How does a small protein grip a surface where greasy side chains lie among charged ones? The site on this target, a Coenzyme Q-binding protein COQ10 START domain-containing protein, spans strands, a loop and a helix, mixing leucine, isoleucine and valine with lysine, arginine and glutamate. Covering hydrocarbon is generally favorable, but stripping water from a charge has a cost.

The target: MADVQKTVLIRYSAERMFDLVTDVADYPNFLPWCGGVEIRHQDETGIEARIDIRFKGIHQHFATHNKQRRPERIDMEFADGPFKRFTGYWNFIPLRDDACKIEFALHYEFSSIILEKLIGPVFNHIANTFVESFVKRAGERYVKR

The starting minibinder, 71 residues long: DRRRRRRRFARQFRDLLEEYGHRLLIVDTNTSHSVQVRFMEGDKPTEIDIPRDGSLEDRAELLRDDLERSR

Co-folded model of the target and the binder:
């Protein structure tokens, strides 16, 4: 059982950061643990996707149902994978036209003690560095004004 | 100098937080990408990361914007 919470104040708009996070097809290009993404369904209200983990000798995948309301909110729910529970959210709160507050929370539990011992350390690292990776990607993708 | 700049940063955040009735606990500048600011919001401990982009004043203005929004 683990809880990850991150709050970041960043000089990019809520819209830009929301669009970066929801561009799941881009994940393999900048997340070193991400081996691939399969988009099963995507529309204005949500994304169902499989995300492959290939990192530190671990080969795993998980799938989520994400519900969203652009640019403010993403709710993450478990669809498939090694978890008994997987739930979380993103909030993107406007501060200025070119700045926002990001709130990220994730709660997860592995479906067995064996899975927890095998993938727990790797996944804990992934979860705790997740937001930071998007902050870095924003600097690579967007020009600051 | 880096030590002098860090002291100005901590002093500025402390003064700003106190203006809104909050108490600074620590400013952690040892991470490579961001500055972590921990403070008491009443009885609630709060932690906020601010990326190392822009000037000291730019980063303080982001915190001010957040404090005004939640006032």
């Amino acid at each position: 059982m683990a809880d990850v919470q991150k709050t970041v104040l960043i000089r990019y708009s809520a819209e830009r950061m929301f669009d970066l996070v929801t561009d799941v097809a881009d994940y393999p290009n900048f997340l070193p643990w991400c081996g691939g993404v399969e988009i099963r369904h995507q529309d204005e209200t949500g994304i169902e996707a499989r995300i492959d983990i290939r990192f530190k000798g671990i080969h795993q995948h998980f799938a989520t149902h994400n519900k969203q309301r652009r640019p403010e909110r993403i709710d993450m729910e478990f669809a498939d994978g090694p978890f008994k529970r997987f739930t979380g959210y993103w909030n993107f709160i406007p501060l200025r036209d070119d700045a926002c507050k990001i709130e990220f929370a994730l709660h997860y539990e592995f479906s067995s003690i064996i899975l927890e011992k095998l993938i727990g350390p790797v996944f804990n690292h992934i979860a705790n560095t997740f937001v930071e990776s998007f902050v870095k990607r924003a600097g690579e993708r967007y020009v600051k004004r | 100098d880096r030590r002098r700049r860090r002291r100005r940063f901590a002093r500025q955040f402390r003064d700003l937080l106190e203006e809104y009735g909050h108490r600074l606990l620590i400013v952690d500048t040892n991470t490579s990408h961001s500055v972590q600011v921990r403070f008491m919001e009443g009885d609630k401990p709060t932690e906020i990361d601010i990326p190392r982009d822009g000037s000291l004043e730019d980063r303080a203005e982001l915190l001010r914007d957040d404090l005004e929004r939640s006032r």

Every structure and binding effect here is predicted by computation, not measured. Each round applies swaps to the running best binder, initially the starting design, and is judged against it.

## Round 1

What is your verdict on L62F with R69Y: tighter, looser or the same?

Prediction: Much looser. The binder's Leu62, on its second helix, nestles against target Leu9, Ile10 and Arg11, while its Arg69 rests on target Ile93. The variant has no reliable placement. Phenylalanine may be too bulky, but either swap could be responsible.

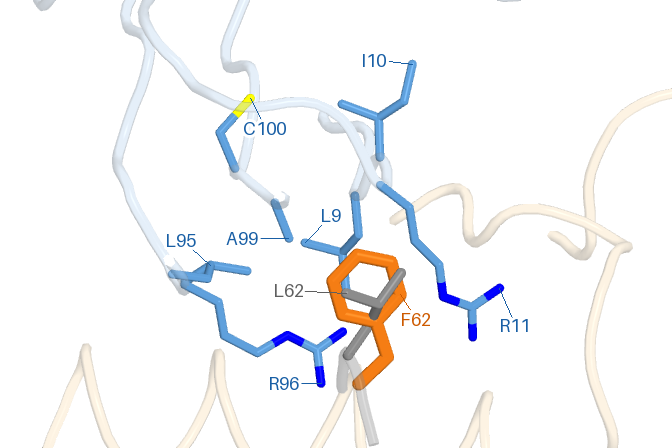
L62F near target Leu9, Ile10 and Arg11, with the old side chain gray, the new one orange and target residues blue. Only one of the repeated predictions is pictured each time, with dashes for its possible hydrogen bonds; the text follows the consensus of the predictions, so the two can differ.

## Round 2

Were the binder to carry I48L, D49E and D66E, how would it fare?

Prediction: Likely on par with the running best, which stays. Binder residue 49 hydrogen-bonds to target Thr7 and Leu9 backbone to backbone, a pairing that survives the longer side chain. The binder's Leu48 and Glu66 also preserve their predecessors' contacts, though its Leu63 slips off target Leu9.

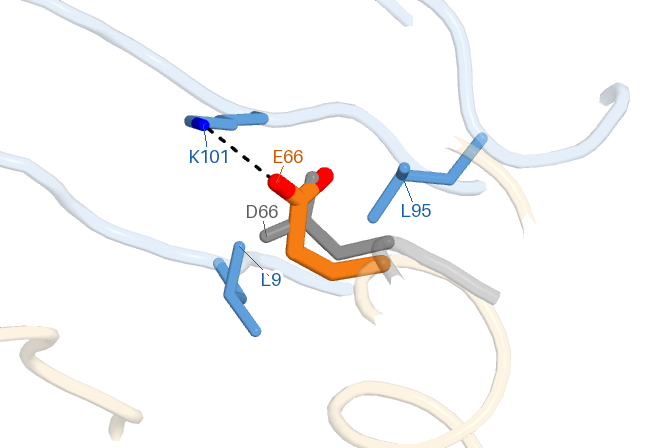
D66E beside target Leu9, Leu95 and Lys101.

## Round 3

Is L62Q with D66K harmful or helpful?

Prediction: Very harmful, apparently, with no convincing complex. Glutamine brings a polar group to the binder's hydrophobic contact with target Leu9, and lysine replaces an acid salt-bridged to target Lys101. Either mismatch could explain the loss.

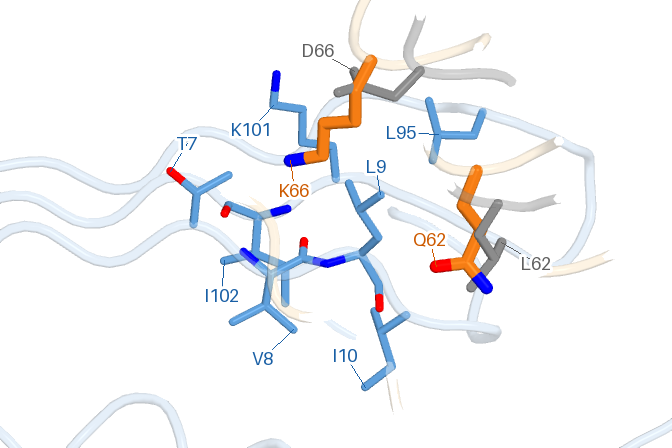
L62Q and D66K superimposed on the earlier pose, near target Leu9 and Lys101.

## Round 4

Would you keep or drop a variant with I50K, D65E and D66S?

Prediction: Drop it; binding suffers badly. No dependable pose emerges. D65E conserves its charge, so likelier causes are lysine replacing an isoleucine that leans on target Leu9, and serine forfeiting the salt bridge to target Lys101.

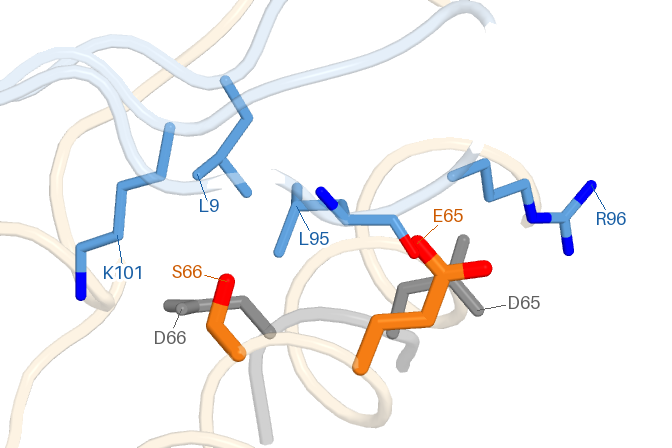
D66S and D65E overlaid on the earlier pose, near target Arg96 and Lys101.

## Round 5

Do E61D and D66E hurt binding?

Prediction: No, it is essentially unchanged, and the running best stands. The binder's shorter Asp61 loses the salt bridge to target Arg96, while its Glu66 still pairs with target Lys101. The bridge from position 61 therefore seems dispensable.

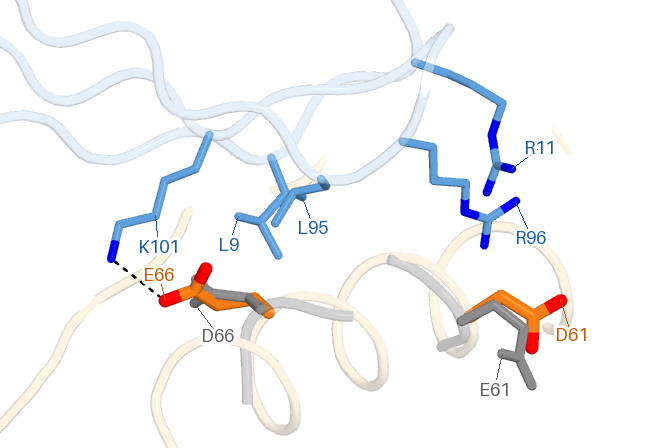
D66E and E61D with target Arg11, Arg96 and Lys101.

## Round 6

Tighter, looser or the same with E47R and I48L?

Prediction: Looser. The binder's Arg47 only grazes target Gln5 and Thr7, and its Leu48 keeps target Thr7 but loses Leu9. Since I48L is tolerated in round 2, suspicion falls on the arginine or the combination.

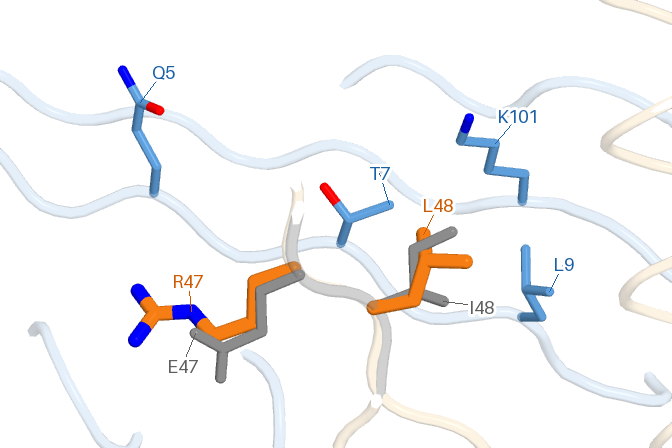
I48L and E47R opposite target Gln5, Thr7 and Leu9.

## Round 7

How would a binder carrying I50V, E61Q and R69V fare?

Prediction: Likely worse. The binder's smaller Val50 scarcely reaches target Leu9, its Gln61 cannot salt-bridge to target Arg96, and its residue 69 trades target Ile93 for Leu95. Binder Pro51 also shifts from target Val8, Ile10 and Val135 to Leu9. Thinner packing at position 50 is one plausible cause.

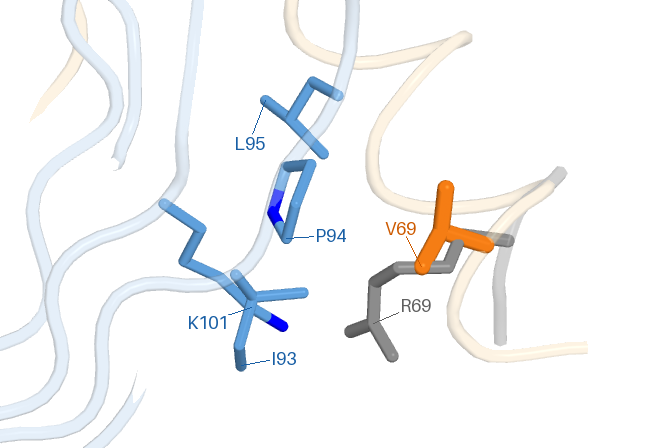
R69V near target Ile93, Leu95 and Lys101.

## Round 8

Are S32A, H33T and I50L together harmful or helpful?

Prediction: Helpful, apparently, and this becomes the running best. Before and after, binder residue 32 has no lasting contact, 33 brushes target Glu132, and 50 lies against target Leu9. Binder Pro51 even loses its packing against target Val8, Ile10 and Val135. The contacts leave this gain unexplained.

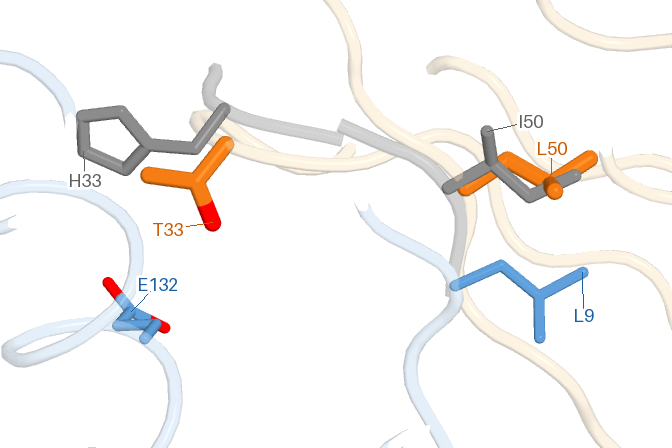
H33T and I50L with target Glu132 and Leu9.

## Round 9

Would you keep L24F with S34L, or drop the pair?

Prediction: Keep it; binding improves, and both swaps carry forward. Where serine had no stable partner, Leu34 on the binder's second strand meets Glu132 and Val135 on the target's helix. Nearby, binder Thr31 gains a hydrogen bond to target Glu132, and binder Thr33 reaches target Val135, although some contacts with target Thr7, Arg11 and Arg96 fade. Binder Phe24 stays off the interface, so the leucine is the likelier contributor, though it is not tested alone.

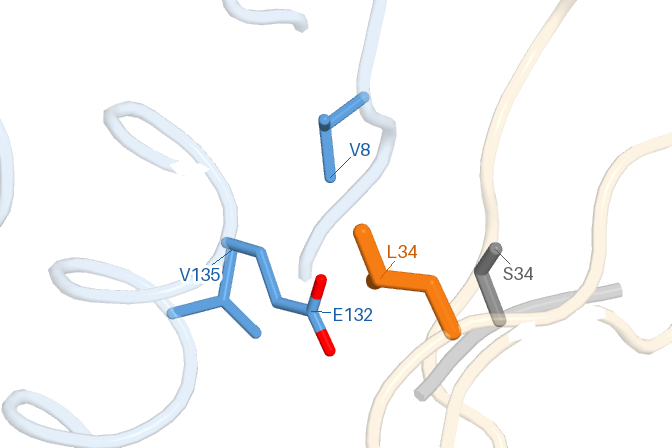
S34L beside target Val8, Glu132 and Val135.

## Round 10

Do F24L, L34S and L50I hurt binding?

Prediction: Yes, greatly. These reversions remove binder residue 34's packing and the hydrogen bonds from both loop threonines to target Glu132. Binder Ile50 still touches target Leu9, and some earlier strand contacts return without compensating. This suggests that the grip on the target's helix matters.

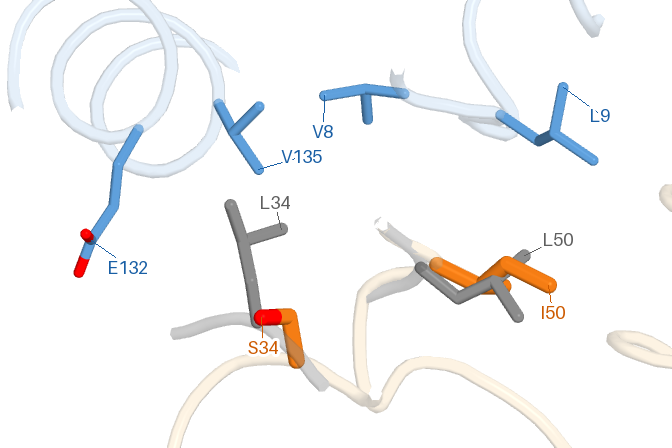
L34S and L50I with target Leu9, Glu132 and Val135.

## Round 11

What is your verdict on T33N with L62I?

Prediction: Looser. Binder Asn33 still hydrogen-bonds to target Glu132 but leaves Val135, and binder Thr31 loses its hold on that glutamate. The binder's Ile62 retains leucine's partners, so the disturbed loop seems the likelier cause.

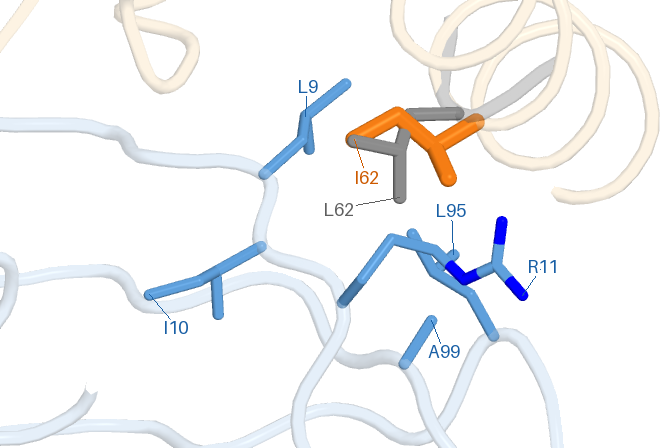
L62I against target Leu9, Ile10 and Arg11.

## Round 12

Were the binder to carry T31R, P51V and L62F, how would it fare?

Prediction: Likely far worse, with no trustworthy pose. The binder gives up the threonine bonded to target Glu132 and the proline resting on target Ile10. L62F also appears in round 1, strengthening the suspicion of crowding without proving it.

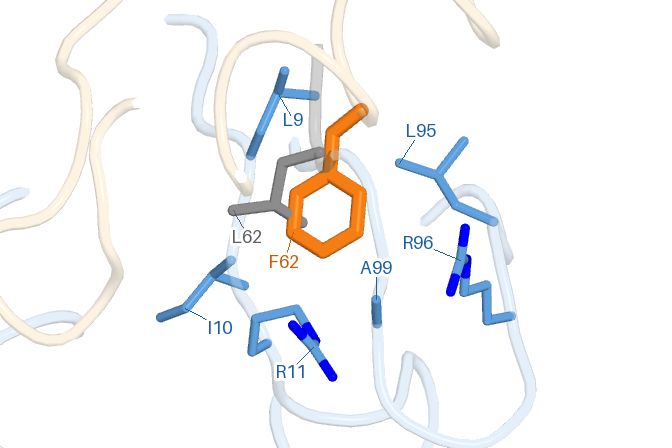
L62F among target Leu9, Ile10, Arg11 and Leu95.

## Round 13

Is the combination N30V, L56M and D65A harmful or helpful?

Prediction: Neither, apparently, so the running best stays. Binder positions 30 and 56 remain without lasting contacts. Its Ala65 still touches target Arg96 but cannot form aspartate's salt bridge, suggesting that this charge pair adds little.

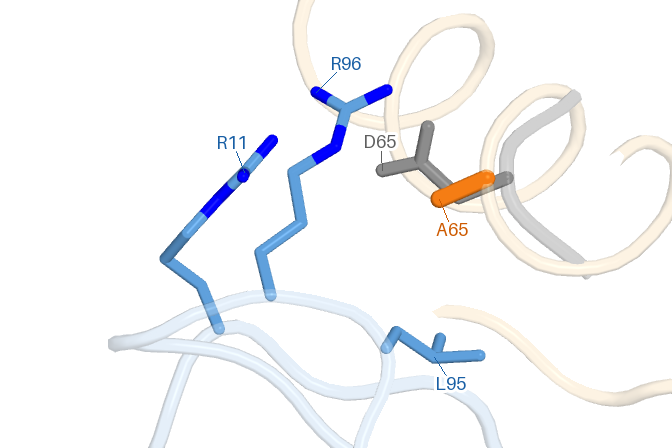
D65A near target Arg11, Leu95 and Arg96.

## Round 14

Keep or drop P51R, E61I and D66R?

Prediction: Drop them; binding suffers severely. In the running best, Glu61 and Asp66 pair with the target's Arg11 and Lys101, respectively. Removing both acids while adding arginines probably repels this basic patch, and the variant finds no settled position.

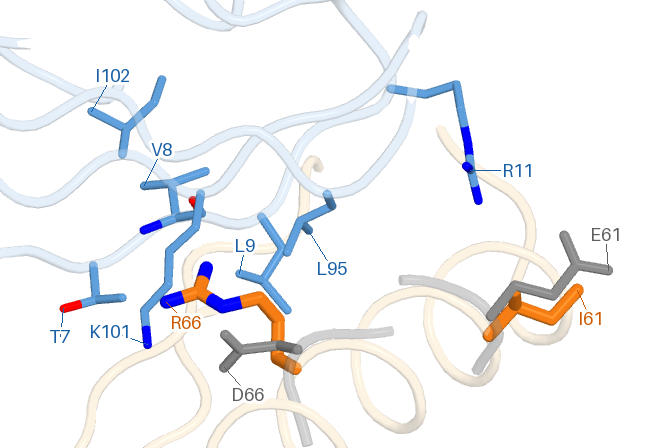
D66R and E61I mapped onto the earlier pose, near target Arg11 and Lys101.

## Round 15

Do T31S, T33E and D65A hurt binding?

Prediction: Yes, sharply, leaving no credible complex. D65A is tolerated in round 13, which points toward the binder's loop. Both threonines hydrogen-bond to target Glu132, and T33E would set one acid against another.

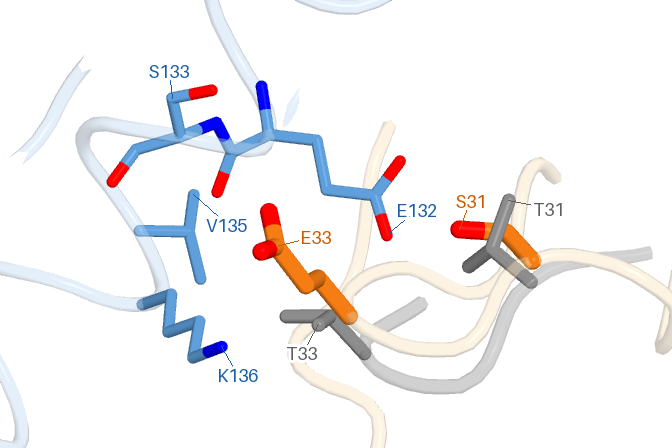
T33E and T31S placed on the earlier pose, beside target Glu132, Val135 and Lys136.

## Round 16

Tighter, looser or the same with H22A and T33E?

Prediction: Much looser, again without a reliable pose. Binder His22 has no persistent target contact, so T33E is the main suspect. Target Lys136 is nearby, but repulsion from target Glu132 plausibly outweighs its attraction.

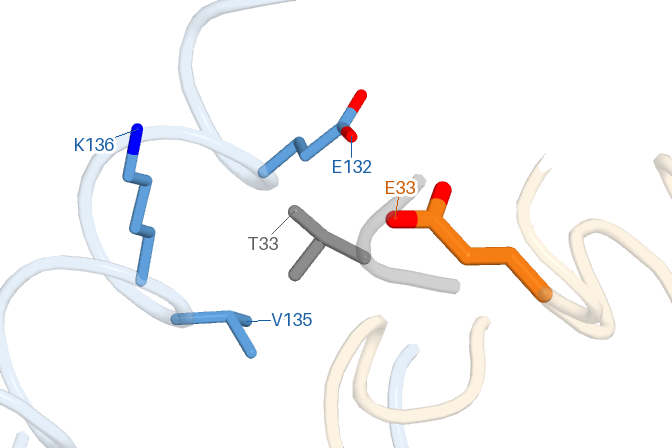
T33E overlaid on the earlier pose, near target Glu132 and Lys136.

## Round 17

How would the binder fare with L50P and D66R?

Prediction: Likely far worse, and its placement becomes uncertain. Proline could distort the binder strand that lies against target Leu9, while arginine turns attraction to target Lys101 into likely repulsion.

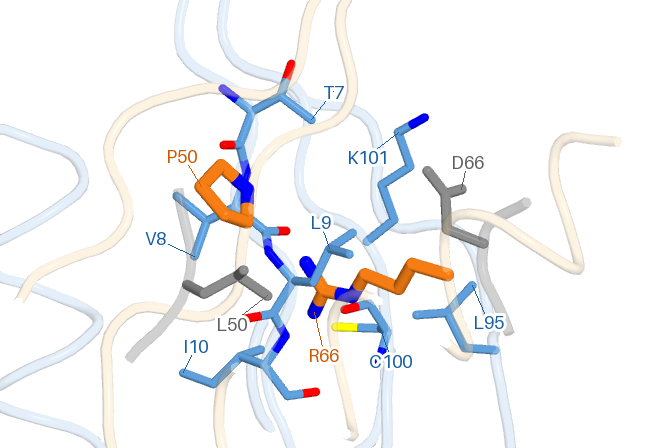
D66R and L50P superimposed on the earlier pose, near target Leu9 and Lys101.

## Round 18

Is D58N with L63T harmful or helpful?

Prediction: Very harmful, apparently, with no well-defined complex. Binder Asp58 only skims target Arg11, whereas binder Leu63 presses on target Leu9. A smaller, polar threonine may weaken that packing or the binder's own helix, though the lost charge could also matter.

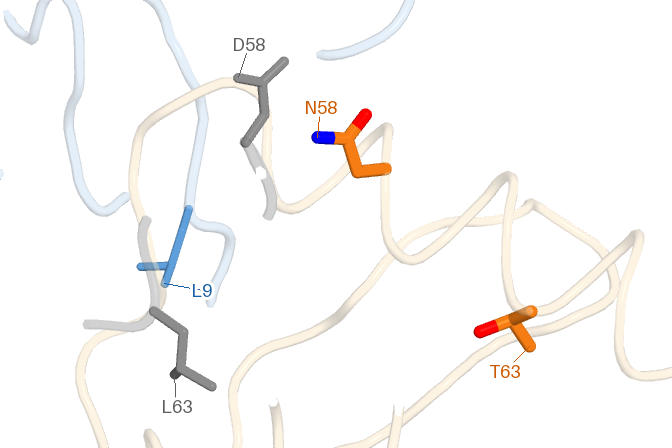
L63T and D58N mapped onto the earlier pose, with target Leu9.

## Round 19

Would you keep or drop L63Y with D66Y?

Prediction: Drop it; binding suffers greatly. Binder Tyr63 hardly reaches target Leu9. Binder Tyr66 still touches target Leu9 and Lys101, but without the salt bridge. New contacts elsewhere, with target Val8 and the backbone of target Pro94, seemingly cannot compensate.

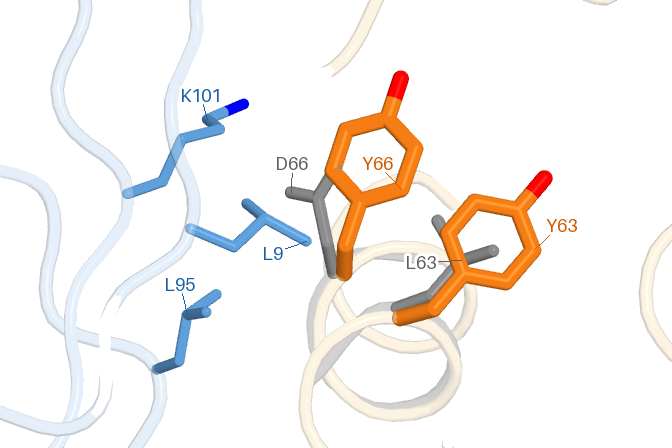
D66Y and L63Y beside target Leu9, Leu95 and Lys101.

## What does this target want?

The overall best comes from round 9 and carries L24F, S32A, H33T, S34L and I50L. It is predicted to bind far better than the start, with a confidently modelled interface.

Its sequence: DRRRRRRRFARQFRDLLEEYGHRFLIVDTNTATLVQVRFMEGDKPTEIDLPRDGSLEDRAELLRDDLERSR

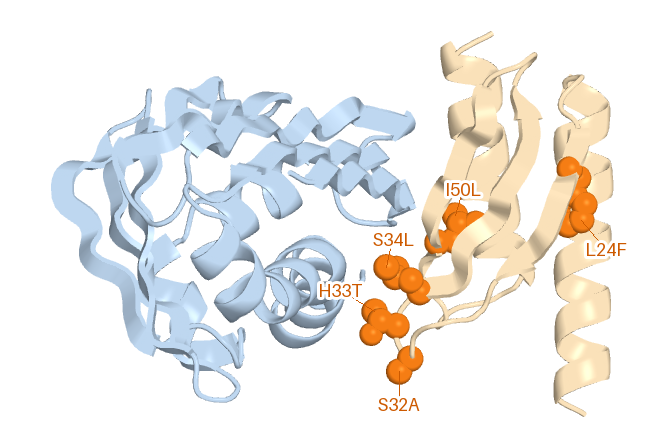
The final complex, with the target pale blue, the binder pale orange and side chains that differ from the start as orange spheres.

The predictions favor a binder strand that pairs with target Thr7 and Leu9 through the backbone of its residue 49. Around target Leu9 they favor aliphatic side chains, namely the binder's Ile48, Leu50, Leu62 and Leu63. An acid at binder position 66, aspartate or glutamate, suits target Lys101, whereas salt bridges to target Arg96 appear optional. At the target's helix, they favor binder threonines at 31 and 33 to hydrogen-bond with target Glu132, and leucine at 34 to cover target Val135.

They disfavor binders with a positive charge at 66, glutamate at 33, aromatic or polar residues at 62 or 63, and lysine or proline at 50. Because every round combines swaps, each of these preferences remains an inference.